# Designing a minibinder against a Luteolibacter RelE/ParE toxin

The target is a type II toxin-antitoxin system RelE/ParE family toxin from Luteolibacter.

Target sequence: MGRGDADAGPMMQMLLHEGAIRDIRDIVEQLSEDSAKAVEQFYHQLDAAAEFVVRHPEVGHPSGRFRRWNFKKFPYHLLYEVFSGSGELWIMVVRHDRRRPSYGMKRRPPDPWLL

Starting binder: MRERIVRAKMAMFRRINPGASEEELRRQATRAYELYEAILRGEGELTPEAQRELRKADHYAVVLAFLRELERSR

Modelled complex:
């Protein structure tokens, strides 16, 4: 975005919920039994998806209180929540496309004293 | 294993904070290692200090580097 690059304020801070960190570990553990190539593809797609949503937080599809963004040609997606007041984007869930839709939906950011 | 991961994280933090002292980098890397180990074990709720560390601006990149290094060490 041309004007955004020239006049943009600070980038949103991207954070990982503790559950999402565990999700990533579990997925990588499973994929590593299949192939090292699958693990590298997972990390590549995770980075691409995270970078895209932090630059374009509005592009995700509503999914409960979260927004969903699918990995490109890889059967995983991330769910995230945007806190515009604090400039934070939290990756709340990373899961396989066929995982139960309720998985991870009760997660909240780790600061119970308010965002 | 712990020392190797801490040194790898120090290199990450140096890239992000090139002016930081080695002592400061080691403190940051050690805190991050302990936080991520506790998270991965699923032990209890995070302390307020651990929650503050999760909110720091550079932690996405650091967490992914930690997970990649942990996966390699298996």
């Amino acid at each position: 975005m041309g004007r955004g690059d020239a006049d943009a304020g600070p980038m949103m801070q991207m954070l990982l919920h503790e559950g999402a960190i565990r999700d990533i570990r579990d997925i990588v553990e499973q994929l590593s039994e299949d192939s090292a190539k699958a693990v590298e593809q997972f990390y590549h797609q995770l980075d691409a998806a995270a970078e895209f949503v932090v630059r374009h937080p509005e592009v995700g599809h509503p999914s409960g209180r979260f927004r969903r963004w699918n990995f490109k040609k890889f059967p995983y997606h991330l769910l995230y929540e945007v806190f515009s007041g604090s400039g934070e984007l939290w990756i709340m869930v990373v899961r396989h496309d066929r995982r139960r839709p309720s998985y991870g939906m009760k997660r909240r950011p780790p600061d119970p004293w308010l965002l | 294993m712990r020392e190797r991961i801490v040194r790898a994280k120090m290199a990450m933090f140096r890239r992000i904070n090139p002016g930081a002292s080695e002592e400061e980098l080691r403190r940051q890397a050690t805190r991050a290692y302990e936080l991520y180990e506790a998270i991965l074990r699923g032990e209890g709720e995070l302390t307020p200090e651990a929650q503050r560390e999760l909110r720091k601006a550079d932690h996405y990149a650091v967490v992914l580097a930690f997970l990649r290094e942990l996966e390699r060490s298996r």

Every structure and binding outcome here is computed rather than measured.

## Helices 2 and 3, facing target Leu16 and Ile21

The first mutant combines I39Y, L40W, G42E and A57Y, and its complex is predicted to be weaker than that of its parent, the starting binder. In the parent, Ile39 lies against target Glu18 and Ile21, Leu40 against target Arg25, and Ala57 against target Gln13, while Gly42 grazes target Arg22. The mutant cannot be placed reliably. The added bulk may not fit, but no single substitution can be blamed.

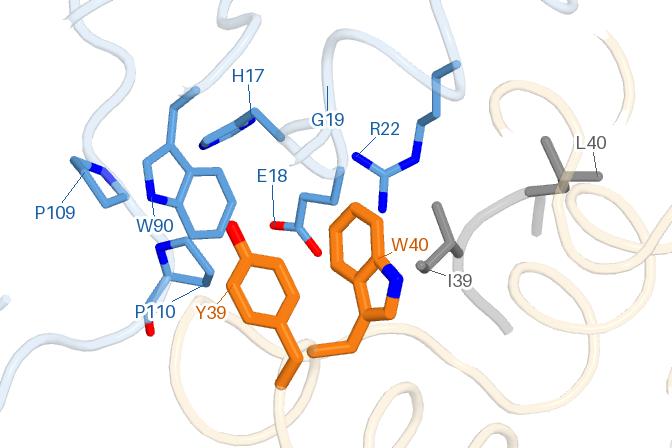
I39Y and L40W overlaid on the parent's pose, with old side chains gray, new ones orange, and target residues, including Glu18 and Arg22, blue. Dashes in these pictures mark polar contacts in a single prediction; a bond that most other predictions lack is treated as absent in the text.

With D58G in place, the target is predicted to be engaged less well than by the parent. Binder Asp58 has no lasting contact to lose and the mutant has no dependable pose, so the contacts offer no explanation.

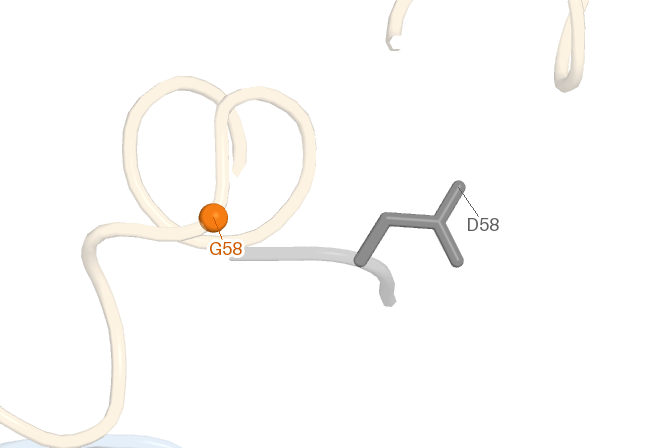
D58G overlaid on the parent's pose, with no target residue close enough to draw.

The L54Y, D58G, A61D and E71W form is predicted to grip the target far more tightly, and it becomes the parent. Where binder Leu54 only brushed the surface, Tyr54 rests on target Leu16 and Ile21 and hydrogen-bonds to the Leu16 backbone. Binder Gly58 and Tyr60 now make main-chain hydrogen bonds with target Leu16 and Met14, respectively. Binder Trp71 keeps the glutamate's contact with target Val28 and adds Ser32 and Val39. Binder Asp61 makes no steady contact, and Arg68 moves its salt bridge from target Glu40 to Asp47.

The gain plausibly comes from pairing with the target's strand while aromatic rings cover nonpolar surface. Since D58G alone was unfavorable, its effect seems to depend on, or be outweighed by, the other substitutions.

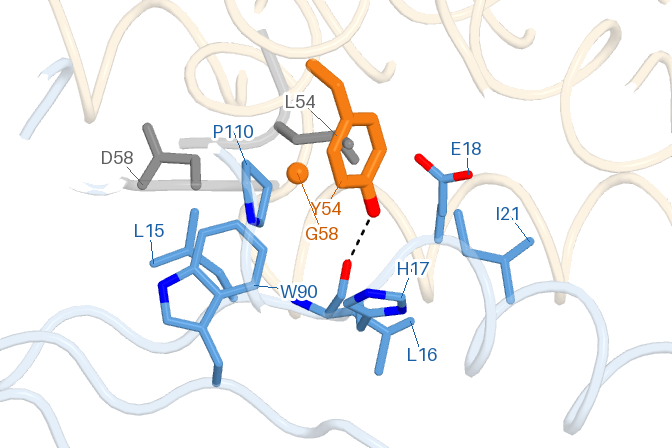
L54Y and D58G beside target Leu15, Leu16, Ile21 and Trp90.

With L40E, Y54S, R55I and R68N, the modelled complex is far weaker than the parent's. No reliable pose emerges. Serine cannot replace the binder's Tyr54 ring over target Leu16 and Ile21, and asparagine cannot form the salt bridge to target Asp47. The binder also gains a charge where Leu40 covered target Ile21, and loses the arginine lying on target Trp90. Any of these could contribute.

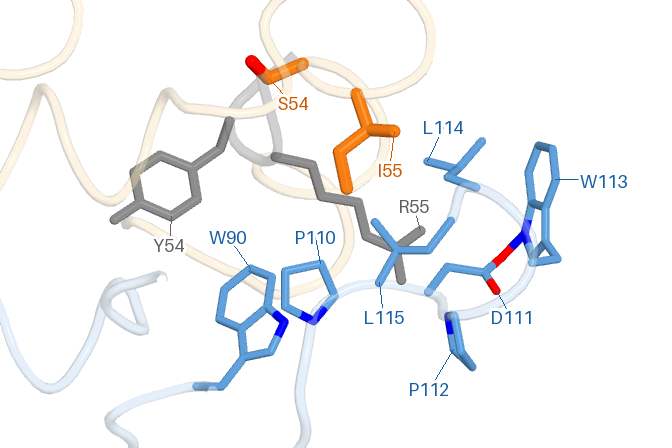
R55I and Y54S overlaid on the parent's pose, near target Trp90, Pro110 and Leu115.

## The periphery and the target's strand

With K9I, predicted engagement improves, and the substitution is kept. Neither lysine nor isoleucine at this helix 1 position steadily touches the target, and binder Leu64 loses its contact with target Leu46. The contacts do not account for the gain.

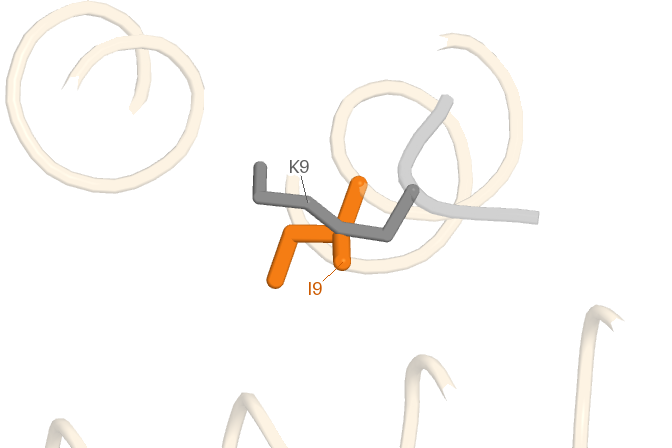
K9I, with no target residue within drawing range.

The L46F, G58A, L64V and R74A form is expected to hold the target more tightly, and all four substitutions are carried forward. Binder Ala58 retains the main-chain bond to target Leu16 and adds packing against Leu15 and Trp90. A methyl group suits that nonpolar spot, and alanine favors a helix more than glycine does, though its contribution is not isolated.

Binder Val64 still meets target Tyr43, Phe46 only skims target Glu18, and Ala74 has no steady partner. Binder Tyr36, Leu40 and Pro48 pick up target Ile21, Arg22 and Leu114, respectively, while helix 2 gives up its backbone hydrogen bonds to target Arg22 and Arg25.

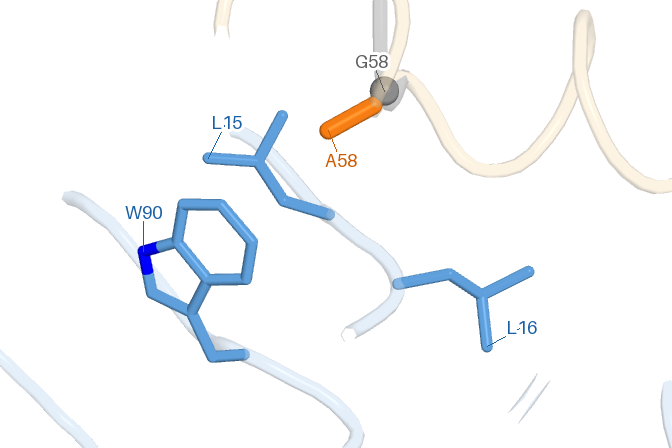
G58A beside target Leu15, Leu16 and Trp90.

## The start of helix 4

The V64I complex is predicted to be about as tight as the parent's, so valine stays. Isoleucine keeps target Tyr43 and reaches Leu16, but the salt bridge to target Asp47 and the contact with Leu114 disappear. The position seems to tolerate an extra carbon without profiting from it.

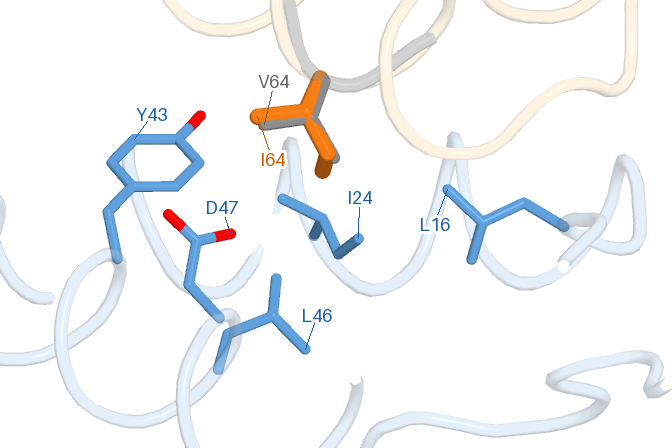
V64I among target Leu16, Ile24, Tyr43 and Asp47.

With Y60D, the target is engaged far worse in the prediction. The parent's Tyr60 nestles among target Met14, Leu16, Leu46, Ala50 and Ile91 and hydrogen-bonds to Asp47, whereas the mutant finds no convincing pose. Aspartate would leave this hydrophobic pocket unfilled and bring a negative charge near target Asp47. This single substitution argues that the tyrosine is an anchor.

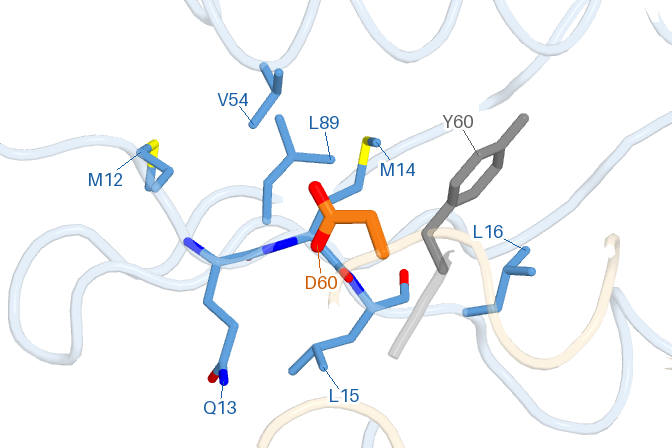
Y60D overlaid on the parent's pose, near target Met14, Leu15 and Leu16.

## Around target Ile21 and Trp90

The I39V form has about the same predicted grip, and the parent is retained. Valine touches target Glu18, Ile21 and Arg22 just as isoleucine does. Helix 3 loses its contacts with target Pro110 and Leu114, which suggests that these matter little.

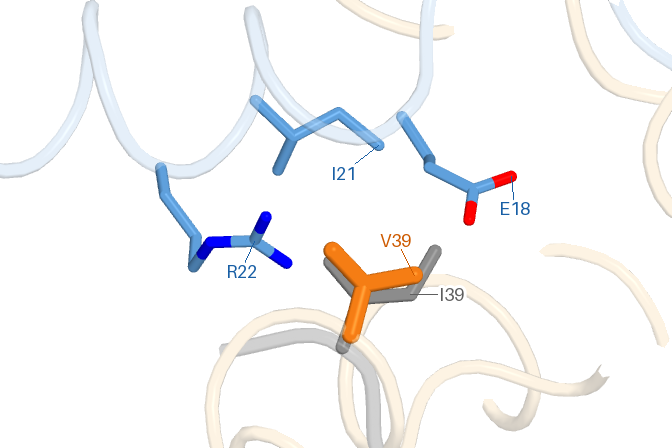
I39V against target Glu18, Ile21 and Arg22.

The R55S complex is computed to be weaker than the parent's. Binder Arg55 forms a salt bridge with target Glu88 and lies against Trp90, whereas serine hardly reaches target Trp90 and Pro110. Helix 2 regains its backbone hydrogen bonds, but apparently these cannot make up for the lost length and charge.

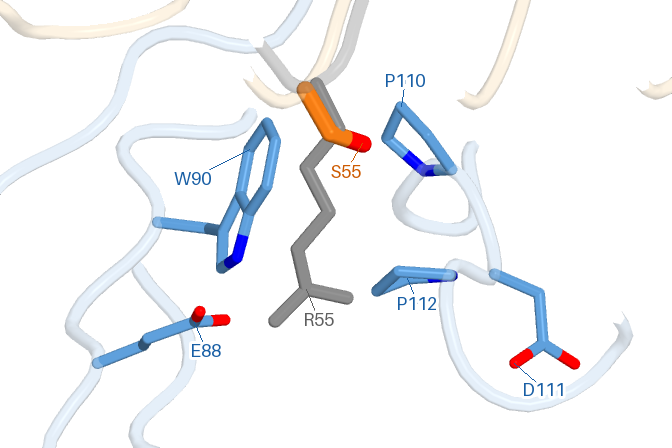
R55S near target Glu88, Trp90 and Pro110.

With R55F instead, predicted engagement is also worse than the parent's. Phenylalanine might seem a natural partner for target Trp90, yet it makes no stable contact and cannot pair with Glu88. Taken with the serine result, this suggests that the site favors a long, flexible, positive side chain over bulk alone.

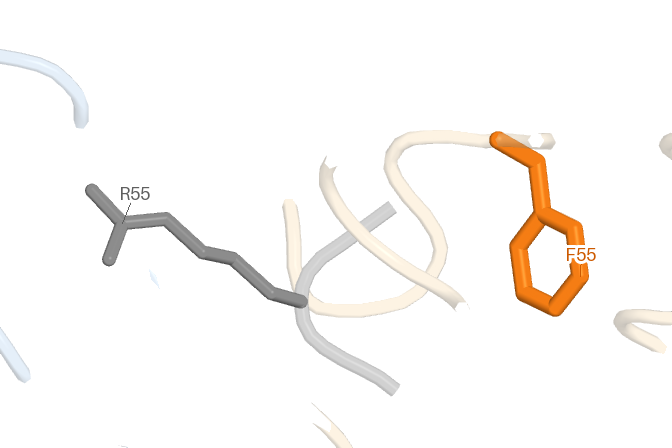
R55F with the parent overlaid on the mutant's pose, and no target residue close enough to draw.

The Y36I, Q51N, Y54R and R55N form is predicted to grip less tightly. Binder positions 36, 51 and 54 all disengage, giving up their packing on target Ile21 and Pro110 and the tyrosine's hold on the stretch from Leu16 to Glu18. Binder Asn55 still meets target Trp90 but has no salt bridge. Replacing Arg55 is costly by itself, so the share of the other substitutions is uncertain.

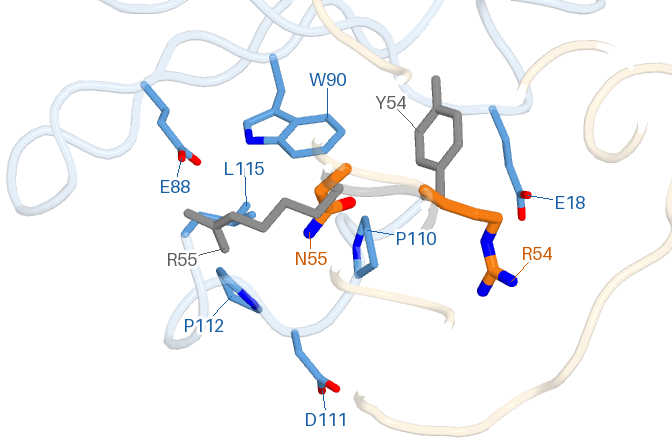
Y54R and R55N with target Glu18, Glu88, Trp90 and Pro110.

Combining Q51E, A58N, V62T and R68K gives a weaker modelled complex. Binder Glu51 and Lys68 preserve their predecessors' contacts, and position 62 remains off the interface. Binder Asn58 hydrogen-bonds to the target's Leu16 backbone but lacks alanine's packing on target Leu15 and Trp90. That makes it the likeliest cause, although it is not tested alone.

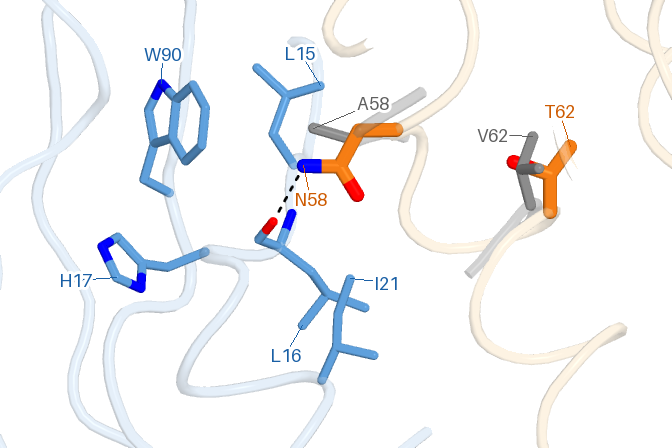
A58N and V62T near target Leu15, Leu16 and Trp90.

## The target's helical face and the rim of the site

With L67F, the target is expected to be held less well. Binder Leu67 sits on target Ile21 and Ile24, and phenylalanine keeps both while adding Arg25 and Tyr43. However, binder Val64 loses target Tyr43, and binder Pro48 loses target Leu114. The larger ring may crowd an already snug fit, so touching more residues need not help.

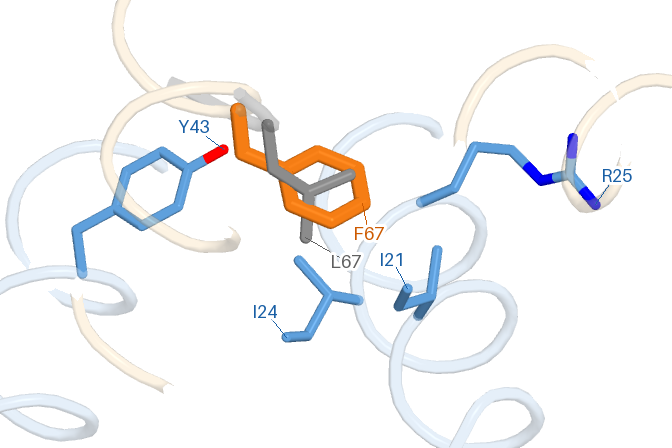
L67F among target Ile21, Ile24, Arg25 and Tyr43.

The Y36R, I39F, L40F and F46A form has a far weaker predicted grip. Binder Arg36 scarcely reaches target Ile21, Phe39 retains only target Glu18, Phe40 loses target Arg22, and Ala46 has no steady contact. Helix 3 also sheds contacts. Poorer coverage of target Ile21 and Arg22 is a reasonable explanation for the group's effect.

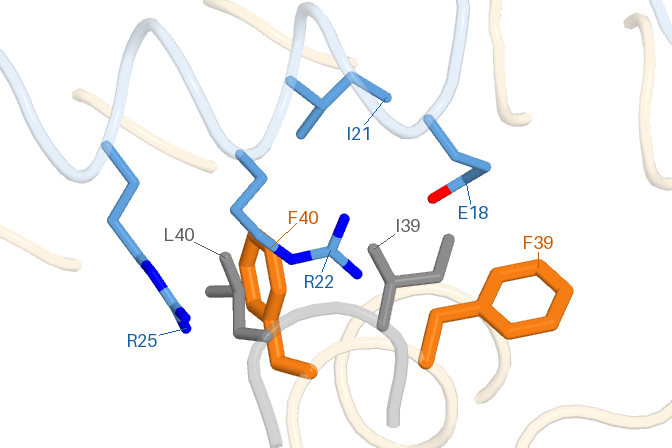
I39F and L40F facing target Glu18, Ile21, Arg22 and Arg25.

The V63I complex is predicted to be about as tight as the parent's, and the substitution is not kept. Both side chains rest on target Leu16 and Ile21. Binder Tyr54 gains target Trp90 and binder Arg55 gains target Pro110, with no evident benefit.

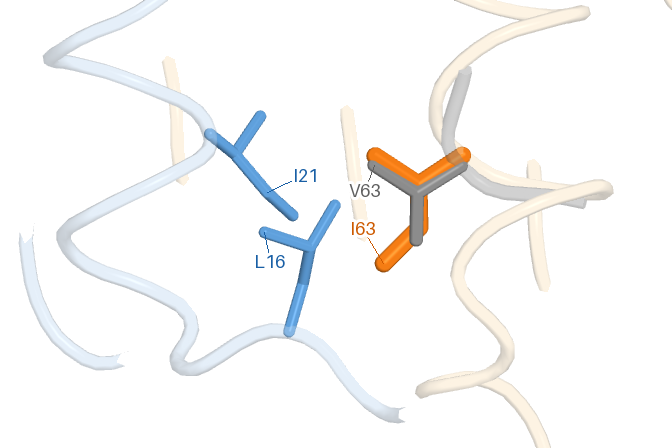
V63I against target Leu16 and Ile21.

With P48Y, Y54M, Y60M and R68V, computed engagement is far worse. The mutant has no trustworthy pose. Methionine is hydrophobic but offers neither the ring nor the hydroxyl of the binder's tyrosines, and valine cannot form a salt bridge with target Asp47. These losses cannot be separated from the replacement of binder Pro48, which lay on target Leu114.

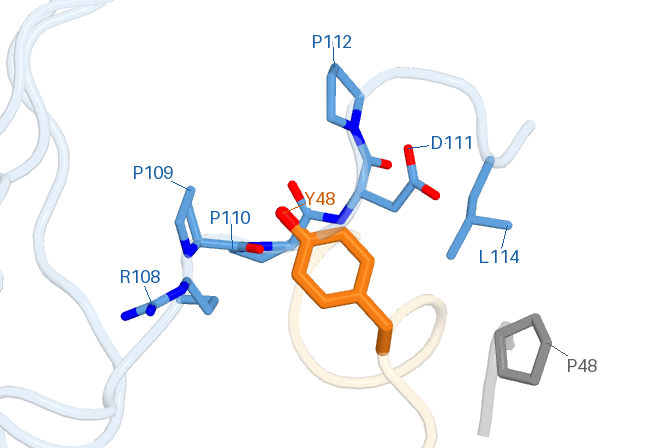
P48Y overlaid on the parent's pose, near target Pro110, Pro112 and Leu114.

The Y36D, I39P, L67T and R68Q form is predicted to bind far more weakly. Again the binder cannot be positioned with confidence. Its Tyr36, Ile39 and Leu67 all covered target Ile21, so polar replacements and a helix-breaking proline probably undo that patch. Glutamine also lacks the charge that paired with target Asp47.

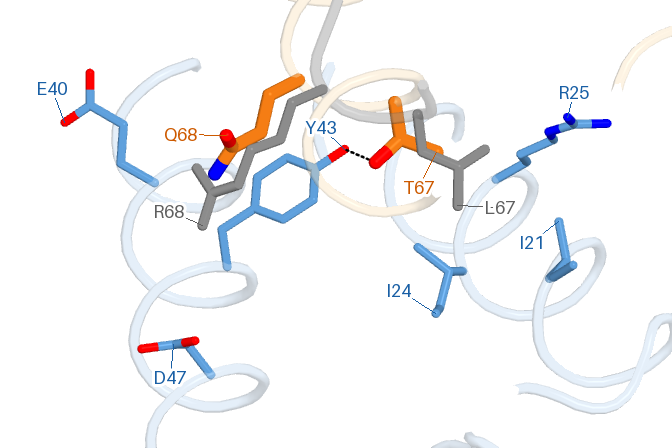
L67T and R68Q overlaid on the parent's pose, near target Ile21, Ile24, Tyr43 and Asp47.

## The interface as a whole

The best design carries K9I, L46F, L54Y, D58A, A61D, L64V, E71W and R74A. It is predicted to bind far better than the starting binder, and its interface is modelled with confidence.

Final binder: MRERIVRAIMAMFRRINPGASEEELRRQATRAYELYEAILRGEGEFTPEAQREYRKAAHYDVVVAFLRELWRSA

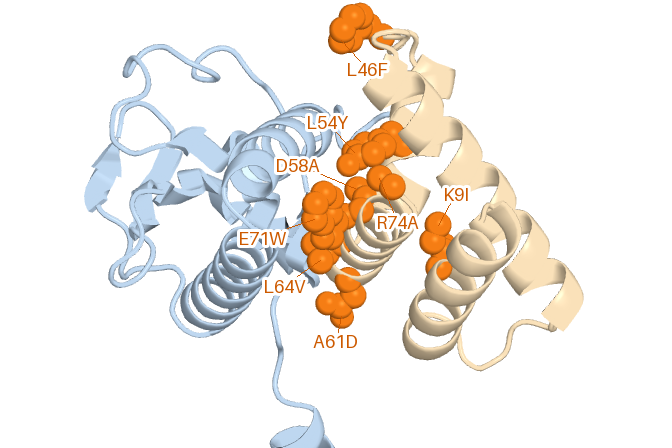
The final complex, with the target pale blue, the binder pale orange, and side chains that differ from the start as orange spheres.

The predictions favor a binder that hydrogen-bonds to the target's backbone at Met14 and Leu16 and covers the hydrophobic surface alongside. Single substitutions make the clearest case for binder Tyr60 in its pocket, Arg55 against target Glu88 and Trp90, and leucine rather than phenylalanine at 67. Grouped substitutions support tyrosine at binder position 54, a small alanine at 58, tryptophan at 71, a positive charge at 68 opposite target Asp47, and nonpolar packing from binder positions 36, 39 and 40 around target Ile21. Valine and isoleucine serve about equally at binder positions 39, 63 and 64.

The predictions disfavor aspartate at binder position 60 and serine or phenylalanine at 55. They also go against the combinations that put aromatic bulk at 39 and 40, remove Tyr54, or bring polar side chains onto the target's Ile21 patch.